Target, a coiled coil domain-containing protein from Thiotrichaceae: MDTKHAYIKKMKAQLDELEANIGRYQAKADQASADAEIEYKAKVEELKEQRTEAKEWLDKVADASDDAWDSLKDGFTDAYDRMKKVFS

Starting antibody Fv, numbered sequentially along each chain: VH: QVQLQESGGDLVKPGGSLRLSCAASGFTFSDYFMNWVRQAPGKGLEWLSSISRAGKGTNYADSVKGRFTISRDNAKNSLYLQMNSLRAEDTAVYYCARDSDPYSPGDGFDYWGQGTLVTVSS VL: QSALTQPPSASGSPGQSVTISCTGTSSDFGNDYGVSWYQQHPGKAPKLMIYEVSKRPSGVPDRFSGSKSGNTASLTVSGLQAEDEADYFCSSDGYDDTLVFGGGTKLTVL

Computed backbone of the complex, before any changes:
Amino acid sequence: MDTKHAYIKKMKAQLDELEANIGRYQAKADQASADAEIEYKAKVEELKEQRTEAKEWLDKVADASDDAWDSLKDGFTDAYDRMKKVFS
Amino acid sequence: QVQLQESGGDLVKPGGSLRLSCAASGFTFSDYFMNWVRQAPGKGLEWLSSISRAGKGTNYADSVKGRFTISRDNAKNSLYLQMNSLRAEDTAVYYCARDSDPYSPGDGFDYWGQGTLVTVSS
Amino acid sequence: QSALTQPPSASGSPGQSVTISCTGTSSDFGNDYGVSWYQQHPGKAPKLMIYEVSKRPSGVPDRFSGSKSGNTASLTVSGLQAEDEADYFCSSDGYDDTLVFGGGTKLTVL
């Protein structure tokens, strides 16, 4: 069974991948025709919303005691799983 | 410029108590995990304790668990170590160190103070 | 928790390369995330040279490099210079939110 530390490391890795994808889609938007630009910008905003949620969860659990982590674990895991679906 | 300065090191007798302080400046103190590390004369580094950004999460090395308490006051940009039941083997230079990782401890200490000497002797 | 194993000393001539090893258990090296290396000159506080196995903080020259294979992390110092003579400590974060240092290696530049 993974520790709080291991769960945090997994989310941090997803956050790094998310930051890379935001940069990639922004570059595509900068080079796109008007119609494609709209779709790339919409993707960027979706990814930024996921970034915000990921950072909020990381902030919340970073200060959690071990006891508090037990109550937060399911919510954290659900957020992680949702974030993984964005990359599929 | 990031600065950390420890204070409160002194000569104490075994069984005594001492409180160390670390004053931080040049960065947003409340954004960082903080750590205490000690180094006995002529010896290596020993990690002692970490504290989360708001102070709710703490961790301790087995050698000090139950005797030492880490705390912080973010309004004063200060980190503390309360040391009780001191032993001769606690004689060391004590450093405070900033953790580079905002979300979990132990991922590299990018800034250190210059240390404060604690001597425990009869 | 236990100290990580480092050789007590290492040496090389100016311009050469030296590699310092740091060996622990699988519990010491966890998920391969938290290996750091520190340089300490006499009477000074440690300085972070490598974090997350192989990353360099700003201002650390690229002749310092880190790697890891299995339960052994390595610090390689290429192009040795006289100021590289110092003590070097590795550290790792385990699964339990604790941190352990290696015993230290005294690097001598001959």

All structures and binding outcomes here are computed predictions, not measurements.

## Design 1

Does VH Arg53→Ile + VL Tyr95→Phe improve on the starting antibody, our first reference?

Result: No, predicted binding declines. VH Arg53 forms salt bridges with target Asp59 and Asp63, which isoleucine cannot do. That may explain the decline, but the new complex is too uncertain to interpret.

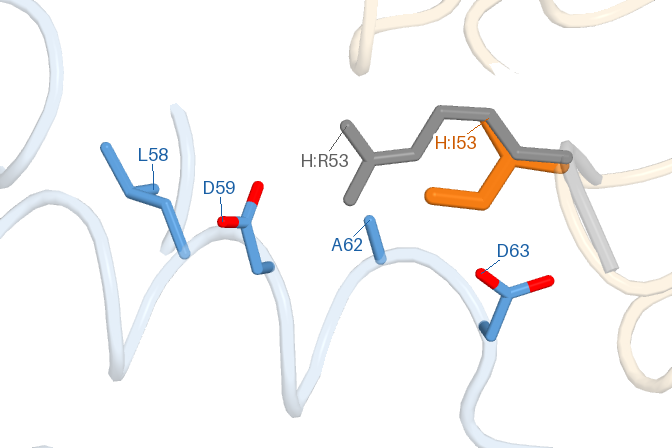
VH Arg53→Ile overlaid near target Asp59 and Asp63, with the old side chain gray, the new one orange and target residues blue. Dashes in these pictures mark polar contacts in a single prediction; the text follows the consensus of the predictions, so the two can differ.

## Design 2

VH Ser52→Thr + VH Pro105→Lys: good idea or bad?

Result: Bad idea; modeled binding drops. In the reference, VH Ser52 hydrogen-bonds to target Asp63 and VH Pro105 grazes target His5. No reliable pose shows which swap matters.

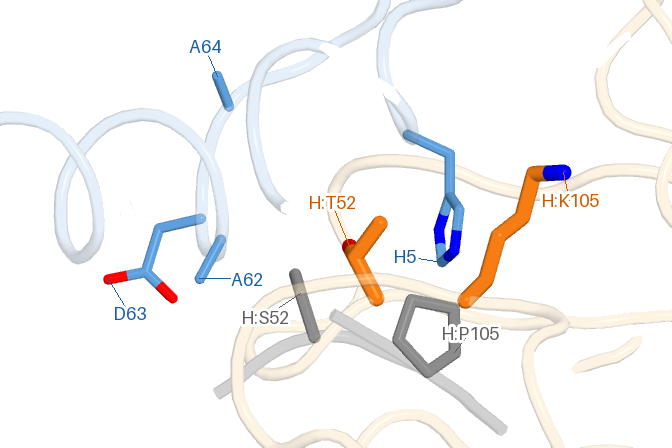
VH Ser52→Thr + VH Pro105→Lys with target His5 and Asp63.

## Design 3

Is VH Pro102→Lys + VH Pro105→Leu worth synthesizing for tighter binding?

Result: No, it is predicted to bind worse. These prolines only brush target Ala62 and His5, respectively. They may help shape CDR-H3, though the variant's placement is uncertain.

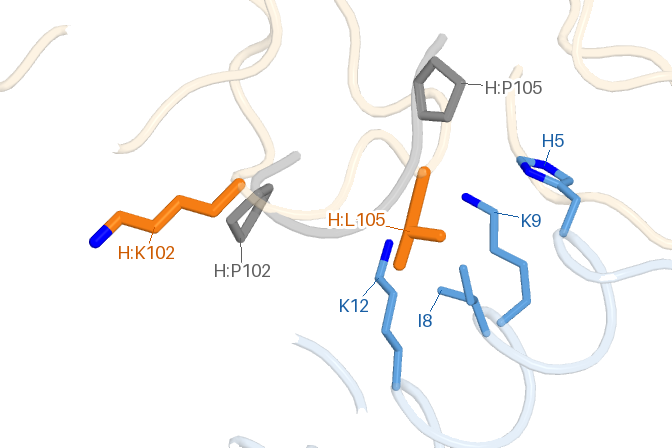
VH Pro102→Lys + VH Pro105→Leu overlaid with target His5 and Lys12.

## Design 4

Does VH Phe33→Met + VH Ser104→Arg + VH Asp107→Asn beat the reference?

Result: No, computed binding weakens. VH Phe33 rests on target Ala62, while VH Asp107 pairs with target Lys9 and Lys12. Removing an acid and adding arginine beside those lysines is plausibly unfavorable, but no dependable structure confirms it.

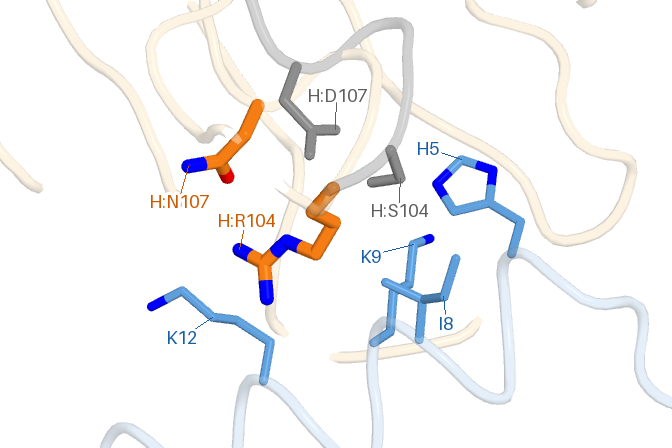
VH Ser104→Arg + VH Asp107→Asn near target Lys9 and Lys12.

## Design 5

Is VH Ser52→Pro + VH Tyr103→Asn + VH Pro105→Ile a good idea?

Result: No, predicted affinity falls. Proline lacks the serine hydroxyl near target Asp63, and asparagine lacks the ring lying against target Lys12 and Leu58. With the pose unresolved, these remain possible causes.

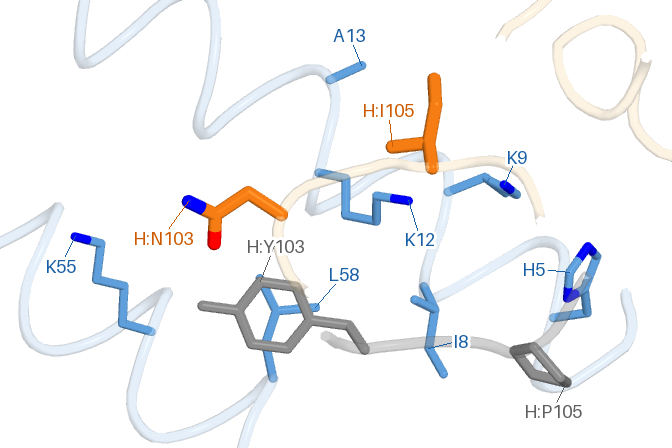
VH Tyr103→Asn + VH Pro105→Ile overlaid near target His5, Lys12 and Leu58.

## Design 6

For tighter binding, is VH Ser104→Gly + VL Asp93→Thr worth making?

Result: Probably not; predicted binding looks unchanged, and the reference stays. VL Thr93 touches target His5 but gives up the aspartate's hydrogen bond to it and salt bridge to target Lys9. VH Gly104 sheds only glancing contacts.

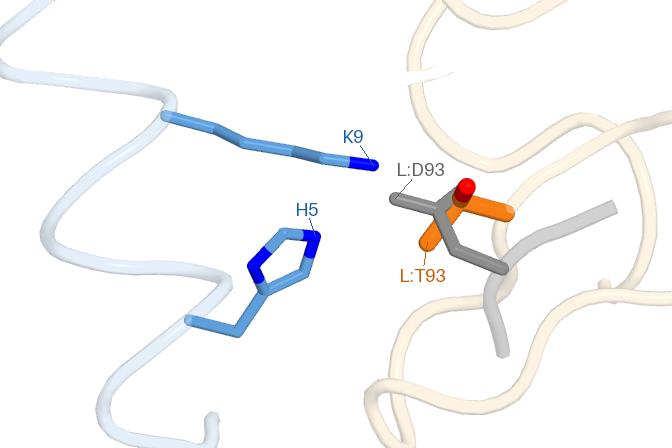
VL Asp93→Thr beside target His5 and Lys9.

## Design 7

Does binding improve with VH Ser52→Val + VH Gly55→Phe?

Result: No, it declines in the model. Both original residues hydrogen-bond to target Asp63, glycine through its backbone. Hydrophobic replacements may disturb this turn, although their arrangement cannot be predicted reliably.

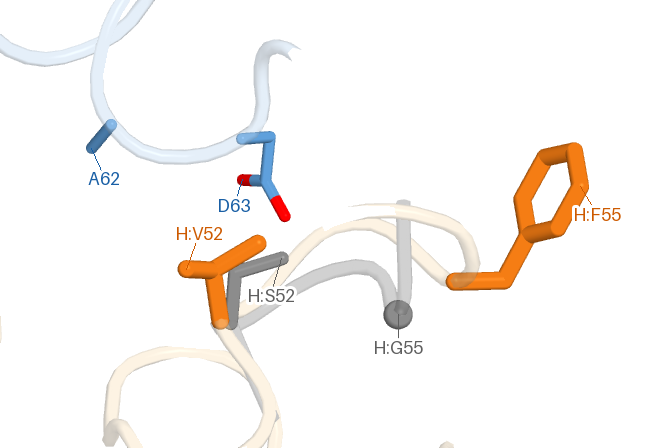
VH Ser52→Val + VH Gly55→Phe overlaid near target Ala62 and Asp63.

## Design 8

VH Ser52→Glu + VH Ala54→Glu: helpful or harmful?

Result: Harmful; expected affinity drops. Both positions hydrogen-bond to target Asp63 in the reference. Repulsion between acids is a reasonable inference, without a trustworthy pose to check it against.

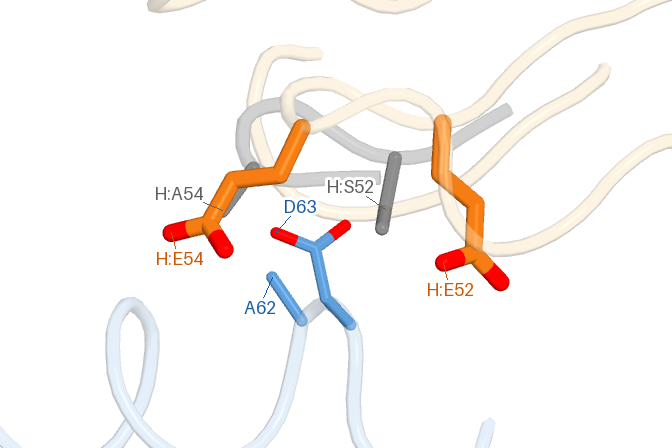
VH Ser52→Glu + VH Ala54→Glu beside target Ala62 and Asp63.

## Design 9

Does VH Tyr103→Trp + VL Tyr33→Phe merit synthesis?

Result: Likely yes; predicted binding improves, and this becomes the reference. VH Trp103 keeps the contacts with target Lys12 and Leu58, reaches Leu15, Lys55 and Ala62, and hydrogen-bonds to Asp59. VL Phe33 eases away from target Lys9, and VL Tyr95 loses its backbone hydrogen bond to target Thr3. The larger indole, spanning both helical stretches, may drive the gain, but neither swap is tested alone.

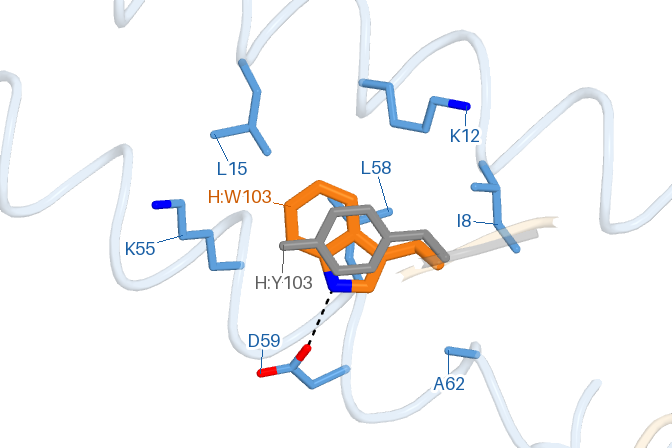
VH Tyr103→Trp among target Lys12, Leu15, Leu58 and Asp59.

## Design 10

Does VH Arg53→Tyr + VH Lys56→Arg + VH Asp101→Leu bind better than the reference?

Result: No, predicted binding is far worse. The swaps remove charges that pair VH Arg53 with target Asp59 and VH Asp101 with target Lys12, while keeping a positive charge beside target Asp63. The missing salt bridges are likely suspects, though no clear pose emerges.

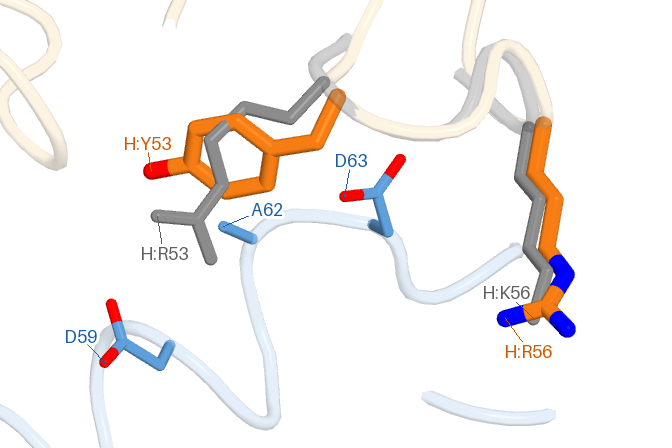
VH Arg53→Tyr + VH Lys56→Arg overlaid near target Asp59 and Asp63.

## Design 11

VH Ser52→Tyr + VH Ala54→Asn: good move or bad?

Result: Neither; modeled binding holds steady, and the reference stays. VH Tyr52 leans on target Asp63 without serine's hydrogen bond, while VH Asn54 preserves the backbone bond. In this setting, the serine appears replaceable even by a large residue.

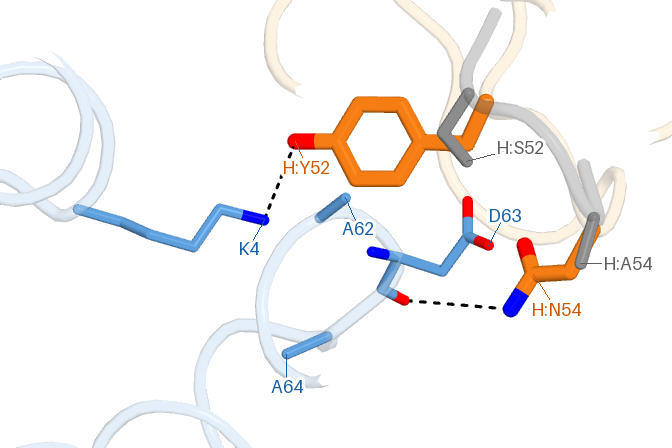
VH Ser52→Tyr + VH Ala54→Asn around target Asp63.

## Design 12

Is VH Ala54→Lys + VH Ser104→Ile + VL Asp28→Val worth making?

Result: Likely yes; computed affinity rises, making this the reference. VH Ile104 settles against target His5, Lys9 and Lys12, a surface serine only skims. VH Lys54 trades contact with target Asp63 for Asp59, and VL position 28 has no lasting contact either way. Fuller packing may contribute, though the swaps are not separated.

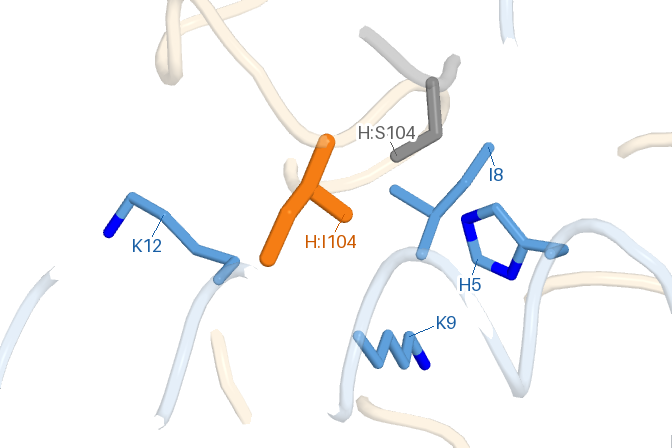
VH Ser104→Ile beside target His5, Lys9 and Lys12.

## Design 13

Does VH Pro105→Leu + VL Asp32→Glu improve binding?

Result: No, predicted binding declines. VL Glu32 gains a backbone hydrogen bond to target Lys9, but VH Leu105 loses proline's backbone bond and close fit to target His5. VH Ile104 also slips off target Lys9, so the losses may outweigh the gains.

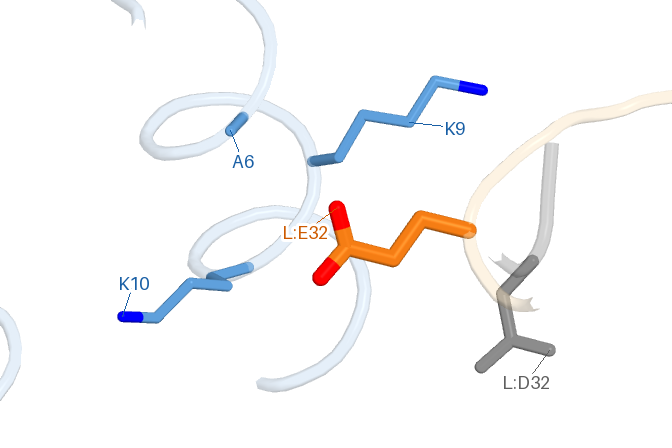
VL Asp32→Glu overlaid near target Ala6, Lys9 and Lys10.

## Design 14

VL Asp32→Pro + VL Asp93→Leu: good idea or bad?

Result: Bad idea; computed binding drops. VL Leu93 still touches target His5 but loses the polar bonds to His5 and Lys9, and VL Pro32 makes no stable contact. VL Asp97 also loses its bond to the target His5 backbone, suggesting a weakened polar network.

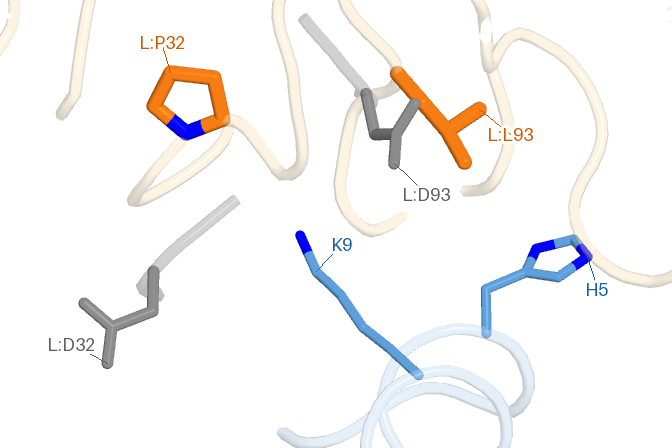
VL Asp32→Pro + VL Asp93→Leu with target His5 and Lys9.

## Design 15

Is VH Trp103→Phe + VL Asp93→Thr worth synthesizing?

Result: No, weaker binding is expected. The smaller ring touches target Asp59 and Ala62 but no longer reaches Leu15 or Lys55. VL Thr93 lets go of target His5 and Lys9, so either swap could be responsible.

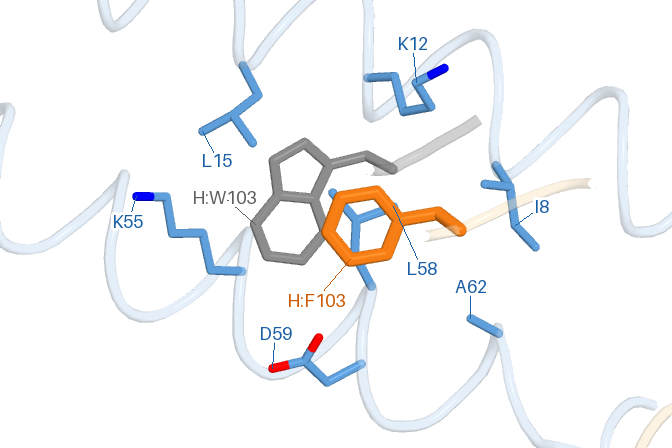
VH Trp103→Phe with target Lys12, Leu15, Lys55 and Leu58.

## Design 16

Does VH Lys56→Val + VH Trp103→Phe outperform the reference?

Result: No, predicted binding falls sharply. VH Val56 maintains contact with target Asp63, but VH Phe103 again misses target Leu15 and Lys55, and VL Asp93 loses its hydrogen bond to target His5. This points toward a preference for tryptophan, though the contacts do not fully explain so large a drop.

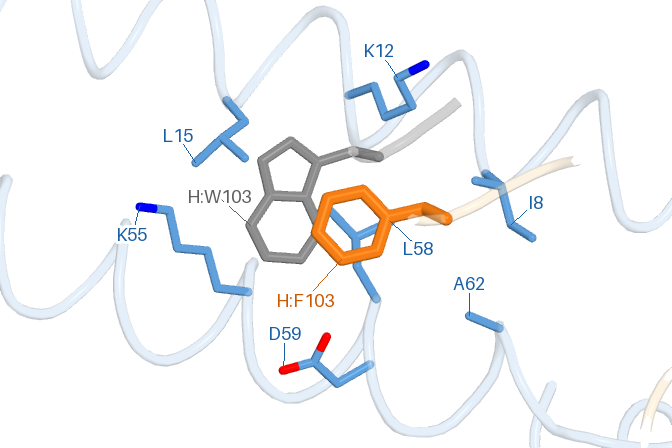
VH Trp103→Phe with target Leu15, Leu58 and Asp59.

## Design 17

VH Phe33→Trp + VH Arg53→Glu + VL Tyr95→Thr: helpful or harmful?

Result: Harmful; modeled binding is far weaker. An acid replaces the salt-bridge partner of target Asp59, and a bulkier ring may crowd target Ala62. VL Tyr95 has only a faint contact with target Met1 to lose. The pose is too doubtful to settle the cause.

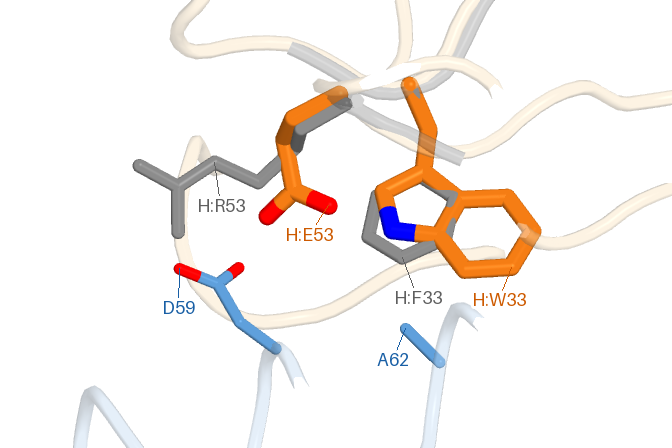
VH Phe33→Trp + VH Arg53→Glu overlaid near target Asp59 and Ala62.

## Design 18

For tighter binding, is VH Lys54→Tyr + VL Asp93→His worth making?

Result: Likely yes; predicted binding improves, and both swaps are kept. VH Tyr54 leaves target Asp59 and restores the packing and backbone hydrogen bond at Asp63. VL His93 retains a hydrogen bond to target His5 without the Lys9 salt bridge. Nearby, VL Asp32, Phe33 and Asp97 gain contacts with target Lys9, His5 and Thr3, respectively, so the benefit may be shared.

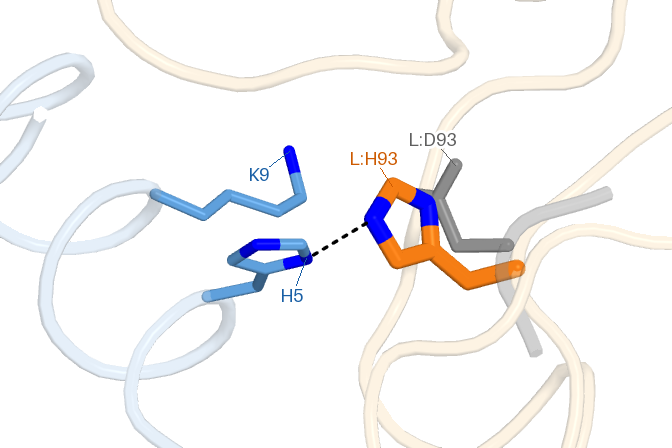
VL Asp93→His beside target His5 and Lys9.

## What the predictions favor

Design 18 is the best overall, with far better predicted binding than the start and a moderately confident interface. It carries VH Tyr54, Trp103 and Ile104 with VL Val28, Phe33 and His93.

Final sequences: VH: QVQLQESGGDLVKPGGSLRLSCAASGFTFSDYFMNWVRQAPGKGLEWLSSISRYGKGTNYADSVKGRFTISRDNAKNSLYLQMNSLRAEDTAVYYCARDSDPWIPGDGFDYWGQGTLVTVSS VL: QSALTQPPSASGSPGQSVTISCTGTSSVFGNDFGVSWYQQHPGKAPKLMIYEVSKRPSGVPDRFSGSKSGNTASLTVSGLQAEDEADYFCSSHGYDDTLVFGGGTKLTVL

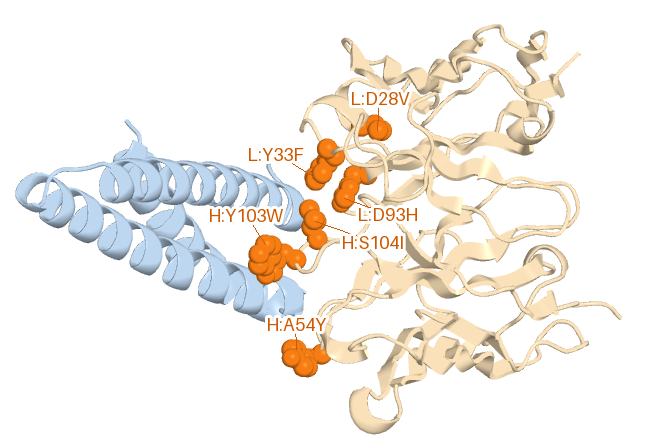
The final complex, with the target pale blue, the binder pale orange and side chains that differ from the start as orange spheres.

Because swaps always come in groups, preferences at single positions are inferred. The predictions favor a broad aromatic at VH 103, with tryptophan spanning target Lys12, Leu15, Lys55 and Leu58. Beside it, they favor hydrophobic VH Ile104 and Pro105 against target His5, while VH Phe33 covers target Ala62.

They also favor complementary charges: VH Arg53 opposite target Asp59, and VH Asp101 opposite target Lys12. Backbone hydrogen bonds from VH 54 and Gly55 hold target Asp63, with varied side chains tolerated at VH 54. Around target Thr3 and His5, polar partners such as VL His93 and Asp97 fare well.

Designs fare worse in the predictions when they put acids at VH 52 to 54, shrink VH 103, replace the CDR-H3 prolines, or remove the charges at VH 53, 101 or 107.